The binder covers a broad face of the target built mostly from helices: an amino-terminal helix, parts of two further helices, and a long carboxy-terminal helix, with the chain's first residues and one loop at the edge. This face mixes two kinds of chemistry. Leucine, alanine, valine and proline form nonpolar patches, while many arginines place positive charge between and around them. The target is a YbaB/EbfC family DNA-binding protein from Phytomonospora endophytica, and the sequence used here may be one domain of it.

Target sequence: MGQVAGRLARLRITVTSPDGSVRVTLTSRDISLRLRPGYAESHTDRSLGAQIATALSSALTGYSRAAELIRADLADGRPVPQVTDLRADHPRRRLFDAAQDVVVQVYSAEDFVSLEWRGDTDFTVELRPGTVRRLSEEELTGEVNSAVRAAATERRRRINEVHRTALREAVDG

The binder is a minibinder of 82 residues, with two β-strands followed by two helices.

Starting design: GEPDLSNVIAIELNVDDDDYTLEIEYADGTTQTYDLDDDDEDDPVENDEAAEELLDEIVEETDNPAVKALLEYIIYELFEIF

The two are predicted to dock like this:
């Protein structure tokens, strides 16, 4: 009773971007990012944006895989069908597919960072020209984290709408 | 009046800054709000487990198979970031 939620609440995923300059930590309640000291000054706006997007995508992919393993372990080794194996008209599959169509676009608190989040793991991160040069690593980290948090809040709102619509249709149907 | 657990029409996790609030809406128009953030407790894991137990009871009391399947999936996702 509640074993799934308890196991998931203890998950902590940390990933590092391919060149080591960005570290993302994910839990069930938080996405946070740190920049490795010194790397922000050796990047262009574009190259750092790409590292951030890759780190976010990798973190969410890793979290999803860890969650699947927890659920499989709690199923006592029995396979749990993947939602993508369900027929397209199955209620769970329809809900999953609708969630995959969600696209969120936000800006950081001071507008230095633009972040787009498509579906579960697809990110685009753009830094305003001059950002890496003008902001300290601490300021840039704050801007990125503000964008990530705004995106998570808006994505949750969009997912709530998807869920409400599906439930209303099933209740009314 | 008391909520009828068999007639849930919406379950939403609302995130506002650091506030995580579970809102449950019933067919008769009543709502329940359940605070999942850890302002008043030392262990956020226990809050999540308590919420899951309530949500599991809601699923158990739901007779409509399509609604039940959707609730199971929605609850599945509430405790992942996404």
């Amino acid at each position: 009773m509640g074993q799934v939620a308890g196991r998931l609440a203890r998950l902590r995923i940390t990933v590092t971007s391919p060149d080591g300059s960005v570290r993302v930590t994910l839990t069930s309640r938080d996405i946070s990012l740190r920049l490795r000291p010194g790397y922000a000054e050796s990047h262009t706006d574009r190259s750092l944006g790409a590292q951030i997007a890759t780190a976010l995508s990798s973190a969410l992919t890793g979290y999803s895989r860890a969650a699947e393993l927890i659920r499989a372990d709690l199923a006592d080794g029995r396979p749990v069908p993947q939602v993508t194996d369900l027929r397209a008209d199955h209620p769970r599959r329809r809900l999953f597919d609708a969630a995959q169509d969600v696209v969120v676009q936000v800006y950081s608190a001071e507008d230095f960072v633009s972040l787009e989040w498509r579906g579960d793991t697809d990110f685009t991160v753009e830094l305003r020209p001059g950002t890496v040069r003008r902001l300290s690593e601490e300021e840039l980290t704050g801007e990125v984290n503000s964008a990530v948090r705004a995106a998570a809040t808006e994505r949750r709102r969009r997912i709530n709408e998807v869920h409400r619509t599906a439930l209303r249709e099933a209740v009314d149907g | 009046g008391e909520p009828d657990l068999s007639n849930v029409i919406a379950i939403e996790l609302n995130v506002d800054d650091d506030d995580y609030t579970l809102e449950i809406e019933y067919a008769d128009g009543t709502t329940q709000t359940y605070d999942l953030d850890d302002d008043d407790e030392d262990d956020p894991v226990e809050n999540d487990e308590a919420a899951e137990e309530l949500l599991d009871e809601i699923v158990e009391e739901t007779d409509n198979p399509a609604v039940k399947a959707l609730l199971e999936y929605i609850i599945y996702e509430l405790f992942e970031i996404f």

Every structure described here is a computed model, and every verdict on binding is derived from such models, not from an experiment.

In the starting model, helix 2 of the binder carries most of the nonpolar contact. Its Leu70, Leu71, Tyr73 and Ile74 lie against target residues Pro91, Leu95 and Leu167 and their neighbors. Helix 1 sits over the target's Gly2, Ala5, Gly6 and Arg10, and the strands reach Asn160, Arg156 and Arg164. In each round, mutations are made to the template, the best design so far, and the result is compared with it.

The opening round makes the mutation Asn64→Trp. Asn64 lies in the loop before helix 2, where it makes only marginal contact with the target's Ala170. With Trp64, the binder may well bind the target far less avidly, so the prediction leaves the template unchanged. The model does not place the new side chain with any confidence. A likely reason is that a large aromatic ring finds no settled site at this edge.

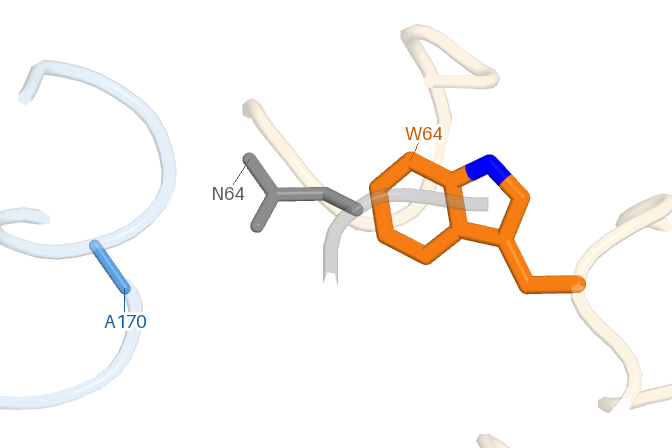
Asn64→Trp in close-up, with the old side chain in gray, the new one in orange and the target's Ala170 in blue. Each close-up shows one of several predicted models, with close polar atoms joined by dashes; some don't hold up in repeat predictions, and the text doesn't count them.

The next round turns to helix 1 with Asp48→Ala. Asp48 forms a salt bridge with the target's Arg29. So here's the deal with the Asp48→Ala variant: it is predicted to bind the target better, and it becomes the new template. Ala48 now packs against the target's Ala5, and the side chain of the binder's Tyr20 shifts its hydrogen bond from the backbone of Arg29 to that of Ser28. The small nonpolar side chain probably suits the alanine beneath it well enough to outweigh the lost ion pair.

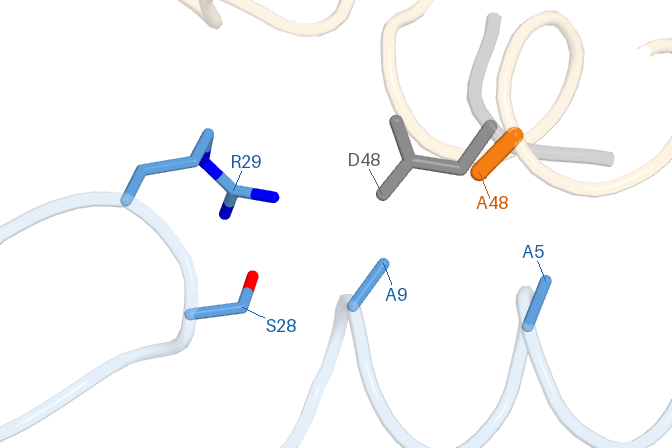
Asp48→Ala in close-up, with Ala5, Ala9, Ser28 and Arg29 of the target.

Ala69→Ser follows, in helix 2. The backbone of Ala69 hydrogen-bonds to the target's Arg92. The Ala69→Ser variant, set against the running best, is predicted to be an equivalent binder of the target, and the template stays as it is. Ser69 keeps the backbone bond and adds a hydrogen bond to Arg92. The extra polar contact seems to bring little net benefit, perhaps because Arg92 is already engaged here.

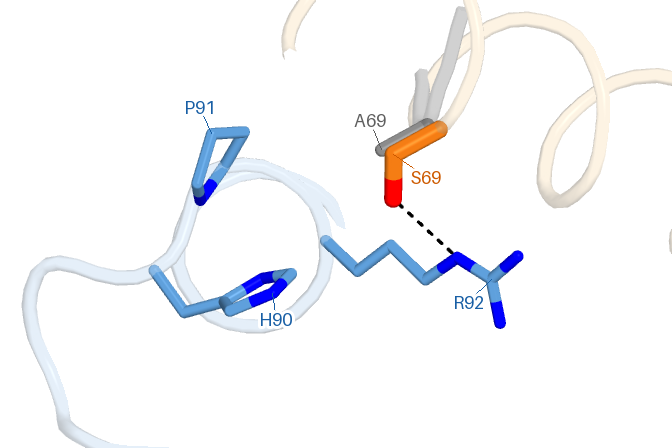
Ala69→Ser in close-up, with His90, Pro91 and Arg92 of the target.

In strand 1, Ile11→Val trims a side chain that only grazes the target's Asn160 and His163. The modeled complex suggests that Ile11→Val, versus the running best, does not appreciably change binding to the target; the template is kept. Val11 is just as peripheral, now near Asn160 and Leu167. Contacts shift among its neighbors, with Ile9 gaining Arg168 and Val171 while Leu13 loses Arg156 and Asn160. Since valine and isoleucine are both nonpolar and similar in size, a neutral result is unsurprising.

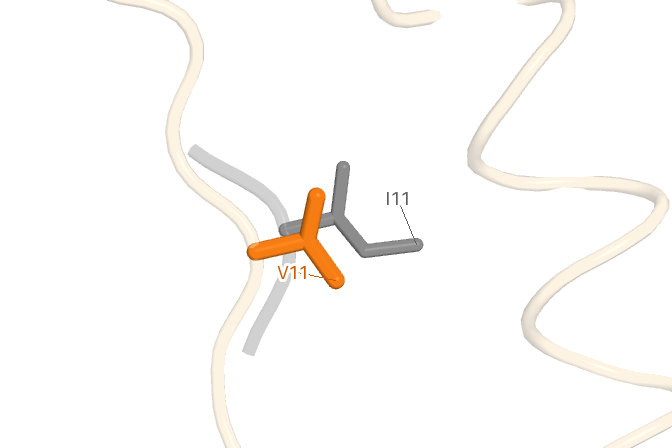
Ile11→Val in close-up, where no target residue lies near enough to be drawn.

Two mutations come together in the next round, Ile11→Arg and Leu70→Glu. Ile11 is the same marginal strand residue, whereas Leu70, in helix 2, packs on the target's Pro91, Leu95, Ala166 and Leu167. With Ile11→Arg and Leu70→Glu, the binder may well bind the target far less avidly, and the pair is not carried forward. Glu70 forms a salt bridge with Arg94 and touches Ala170, but its contacts with the nonpolar patch are gone; Arg11 remains marginal, near Leu167. Placing a charge where leucine met nonpolar residues is the likelier cost, although the two mutations are never tested apart.

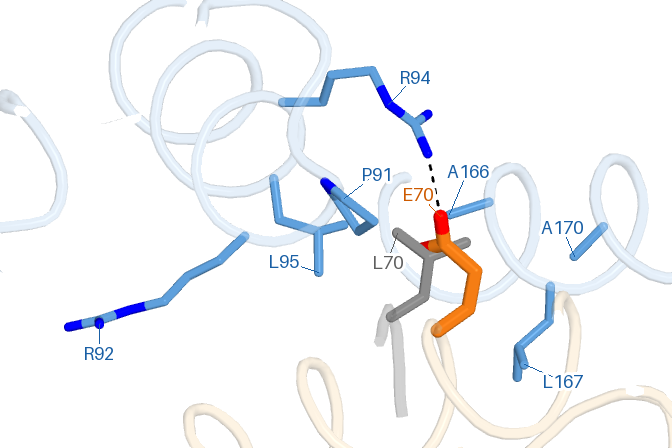
Leu70→Glu in close-up, with Pro91, Arg92, Arg94, Leu95, Ala166, Leu167 and Ala170 of the target.

Another pair is Glu12→Leu with Phe82→Tyr. Glu12, in strand 1, packs on the target's Asn160 and forms a salt bridge with Arg164. Phe82, at the chain's end, packs on several residues, among them Arg29, Ile31 and Trp117. So here's the deal with the Glu12→Leu, Phe82→Tyr variant: it is predicted to bind the target about the same, and the template stands. Leu12 packs on both Asn160 and Arg164, while Tyr82 moves towards Leu26, Leu60 and Tyr63 and hydrogen-bonds through its side chain to the backbone of Thr27 and Asp30. The new contacts may simply offset the lost ones, which include the salt bridge and the packing of Leu13 and Val15 on Arg156.

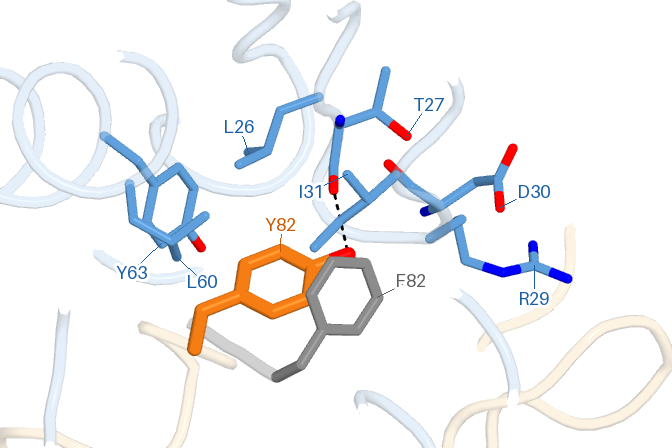
Phe82→Tyr in close-up, with Leu26, Thr27, Arg29, Asp30, Ile31, Leu60 and Tyr63 of the target.

Glu49→His alters helix 1 where Glu49 packs on the target's Gly2 and Gly6. The Glu49→His variant, set against the running best, is predicted to be an equivalent binder of the target, so the template does not change. His49 makes only slight contact with Gln3. Elsewhere the binder's Asp37 gains a salt bridge with Arg29, while Leu13 loses its contacts with Arg156 and Asn160. Glu49 has no charged partner in the template, which may be why losing its charge matters little.

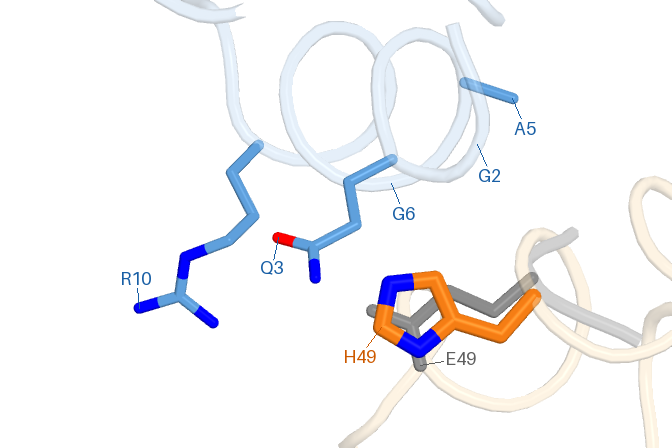
Glu49→His in close-up, with Gly2, Gln3, Ala5, Gly6 and Arg10 of the target.

Position 12 returns with Glu12→Gln, which removes the charge but nearly preserves the size of a residue that packs on Asn160 and pairs with Arg164. The modeled complex suggests that Glu12→Gln, versus the running best, leaves binding to the target about the same, and the template is retained. Gln12 still packs on Asn160, but the salt bridge is lost. The ion pair therefore appears to contribute little on balance.

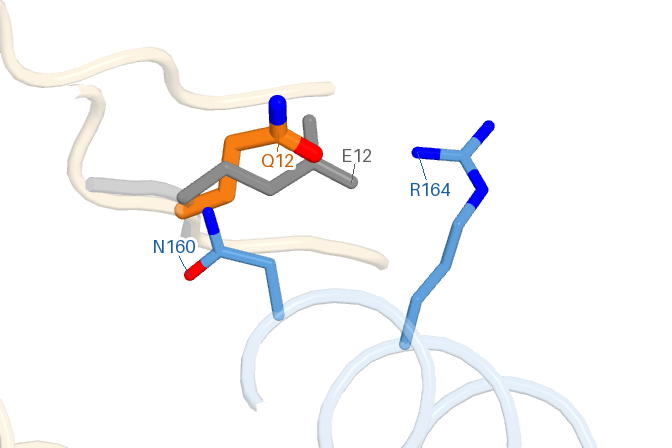
Glu12→Gln in close-up, with Asn160 and Arg164 of the target.

Leu13→Trp enlarges the neighboring strand residue, which packs on the target's Arg156 and makes a backbone hydrogen bond to Asn160. With Leu13→Trp, the binder may well bind the target less avidly, and the template is kept. Trp13 retains both contacts, so they do not explain the decline. The greater bulk of tryptophan may be hard to accommodate, but that is only a possibility.

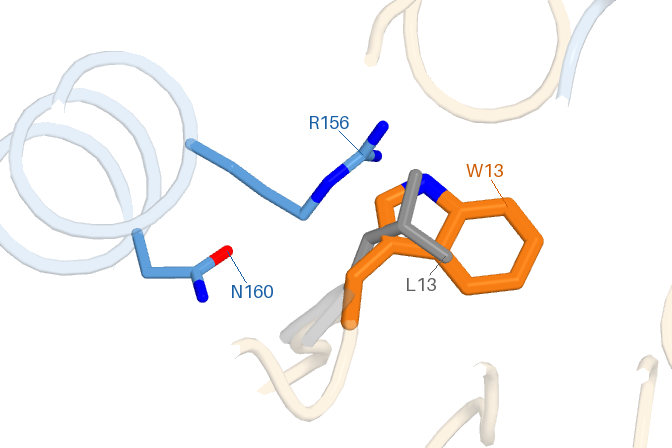
Leu13→Trp in close-up, with Arg156 and Asn160 of the target.

Near the end of helix 2, Glu80→Ala removes a side chain that packs on the target's Ala67 and forms a salt bridge with Arg71. So here's the deal with the Glu80→Ala variant: it is predicted to bind the target about the same, and the template remains. Ala80 makes only faint contact with Leu8, Tyr63, Ala67 and Arg71. As at position 12, the gain from pairing charges may be largely offset by the cost of drawing them out of water.

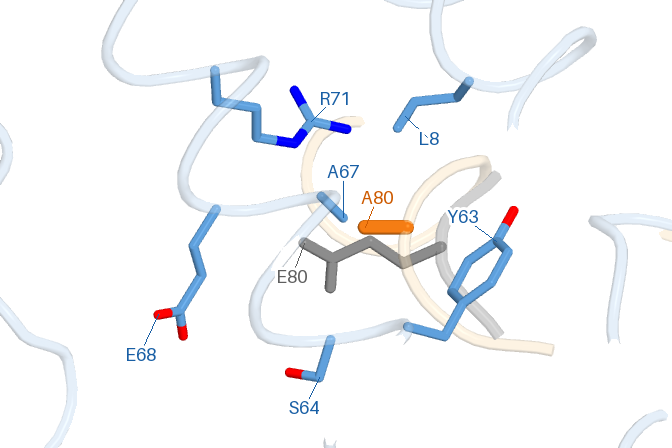
Glu80→Ala in close-up, with Leu8, Tyr63, Ser64, Ala67, Glu68 and Arg71 of the target.

Glu53→Lys and Phe79→Arg are then made together. Glu53, in helix 1, packs on the target's Met1, and Phe79, in helix 2, packs on Ala5 and Leu8. The Glu53→Lys, Phe79→Arg variant, set against the running best, is predicted to be a weaker binder of the target, and neither mutation is kept. Lys53 has no steady contact, and Arg79 packs on Val4 instead. Both mutations add positive charge near an arginine-rich surface, a plausible handicap, though their separate shares are unknown.

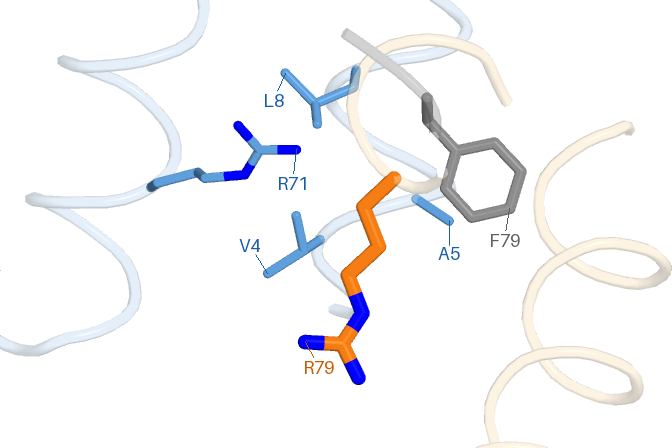
Phe79→Arg in close-up, with Val4, Ala5, Leu8 and Arg71 of the target.

Tyr20→Glu changes strand 2, where Tyr20 packs on the target's Arg29 and its side chain hydrogen-bonds to the backbone of Ser28. The modeled complex suggests that Tyr20→Glu, versus the running best, loosens binding to the target, so the template stays. Glu20 packs on Arg29 and forms a salt bridge with it, but the bond to Ser28 is lost. The new ion pair evidently does not compensate in the prediction, perhaps because the aromatic ring offers arginine a broader surface.

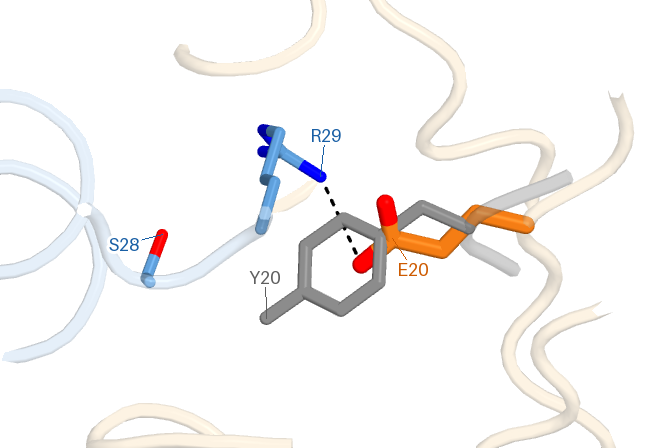
Tyr20→Glu in close-up, with Ser28 and Arg29 of the target.

In the loop before helix 1, Asp38→Phe replaces another residue that packs on Arg29. With Asp38→Phe, the binder may well bind the target less avidly, and the mutation is dropped. Phe38 finds no steady contact with the target. The change exchanges a negative charge near an arginine for an aromatic ring left without a partner, which is a reasonable explanation for the loss.

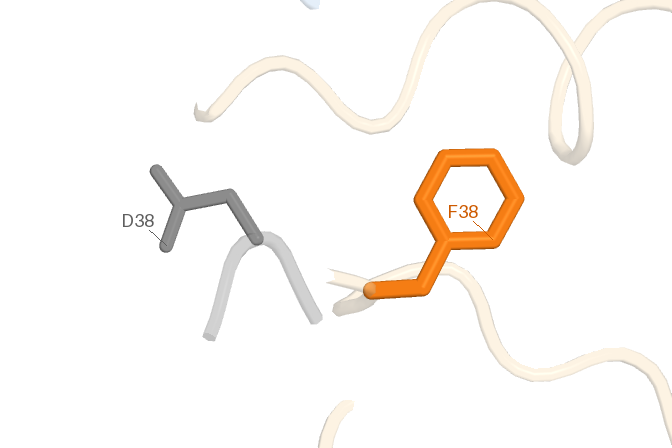
Asp38→Phe in close-up, where no target residue lies near enough to be drawn.

Pro44→Arg acts at the start of helix 1, where Pro44 only grazes Arg29. So here's the deal with the Pro44→Arg variant: it is predicted to bind the target better, and it becomes the template, with Ala48 retained. Arg44 itself makes only marginal contact, near Ala9, and it brings positive charge towards a positive surface. What the model gains lies nearby: Asp37 pairs with Arg29, and Asp42 pairs with Arg10. These salt bridges may account for the improvement, but why arginine at position 44 should favor them is not clear from the contacts.

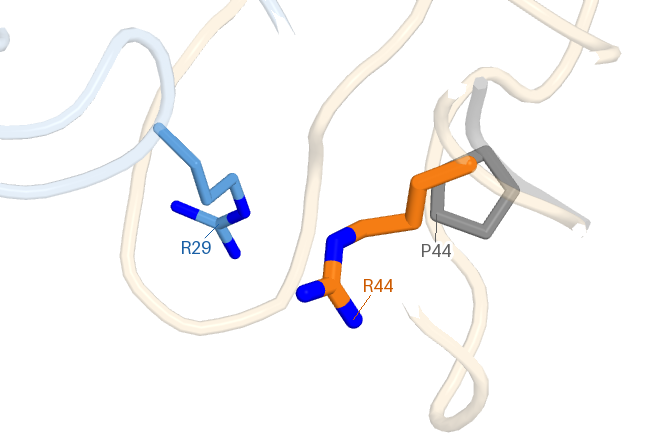
Pro44→Arg in close-up, with Arg29 of the target.

Glu12→Leu returns, now joined by Phe79→Leu. Glu12 still packs on Asn160 and pairs with Arg164; Phe79 packs on Ala5 and makes a backbone hydrogen bond to Tyr63. The Glu12→Leu, Phe79→Leu variant, set against the running best, is predicted to be a stronger binder of the target, and both mutations enter the template. Leu12 packs on Asn160 and Arg164, and Leu79 packs on Val4. Leucine's smaller nonpolar side chain may suit the site by Val4, but the credit cannot be divided, since neither mutation is tried alone.

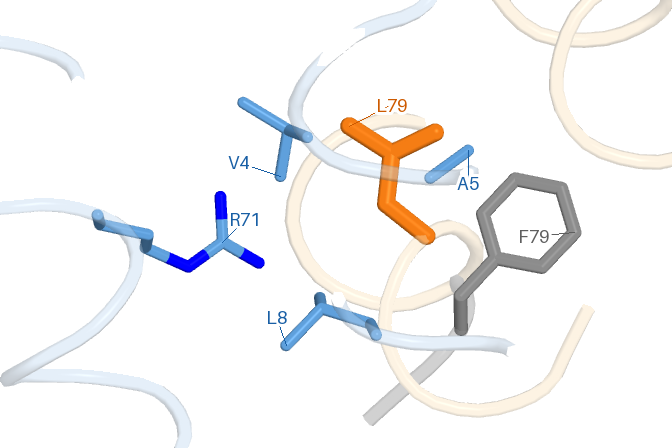
Phe79→Leu in close-up, with Val4, Ala5, Leu8 and Arg71 of the target.

Leu36→Glu alters the loop after strand 2, where the backbone of Leu36 hydrogen-bonds to the target's Arg29. The modeled complex suggests that Leu36→Glu, versus the running best, greatly loosens binding to the target, and the template is unchanged. Glu36 has no steady contact, and the salt bridges from Asp37 to Arg29, Asp42 to Arg10 and Glu77 to Arg156 all disappear. A charged residue may disturb this loop and the contacts around it, even though its sign would seem to suit the arginines.

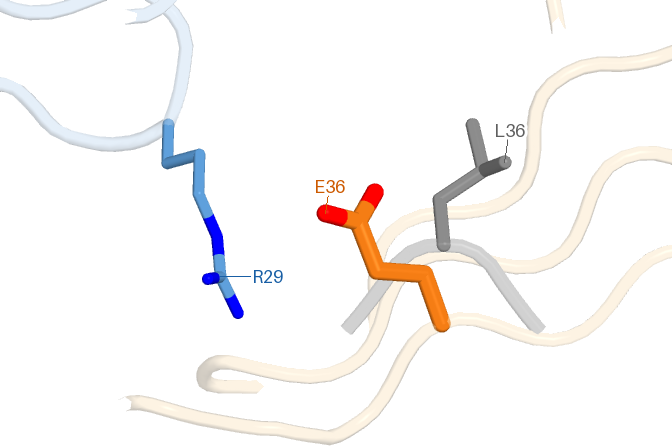
Leu36→Glu in close-up, with Arg29 of the target.

The best design overall is therefore the template that carries Glu12→Leu, Pro44→Arg, Asp48→Ala and Phe79→Leu. It is predicted to bind far better than the starting design.

Final design: GEPDLSNVIAILLNVDDDDYTLEIEYADGTTQTYDLDDDDEDDRVENAEAAEELLDEIVEETDNPAVKALLEYIIYELLEIF

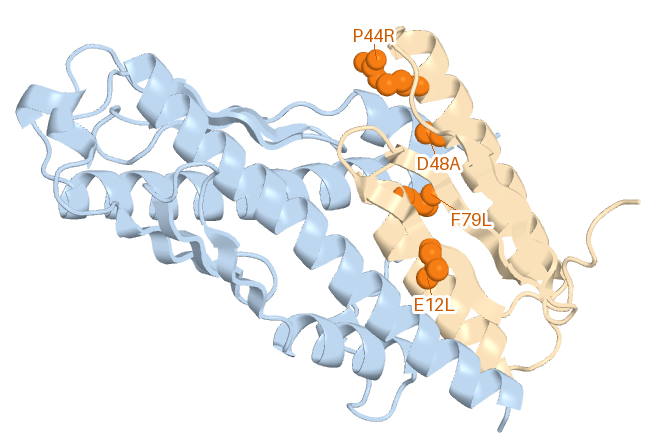
The whole final complex, with the target in pale blue, the binder in pale orange and the side chains that differ from the start shown as orange spheres.

Taken together, the predictions favor a binder that meets the target's nonpolar patches with nonpolar side chains of fitting size and keeps acids for the arginines at the rim. In helix 2, Leu70, Leu71, Tyr73 and Ile74 carry the contact with Pro91, Leu95 and Leu167. A charge at position 70 is best avoided, with the caution that it was tested only alongside Arg11. Position 79 appears to want a nonpolar residue, with leucine favored over phenylalanine and arginine disfavored, although each change there came with a partner. In helix 1, a small alanine at position 48 suits the surface around Ala5, and arginine at position 44 is favored for reasons that remain partly open.

Around Arg29, the predictions favor keeping Tyr20, Leu36 and Asp38; an added acid is no sure gain there, since glutamate fails at both 20 and 36. Salt bridges elsewhere are not always essential, as the neutral results of Glu12→Gln and Glu80→Ala show. Position 12 accepts glutamate, glutamine or leucine, and positions 11, 49 and 69 each tolerate a modest change. Tryptophan is best avoided at positions 13 and 64, where its bulk brings no new confident contact.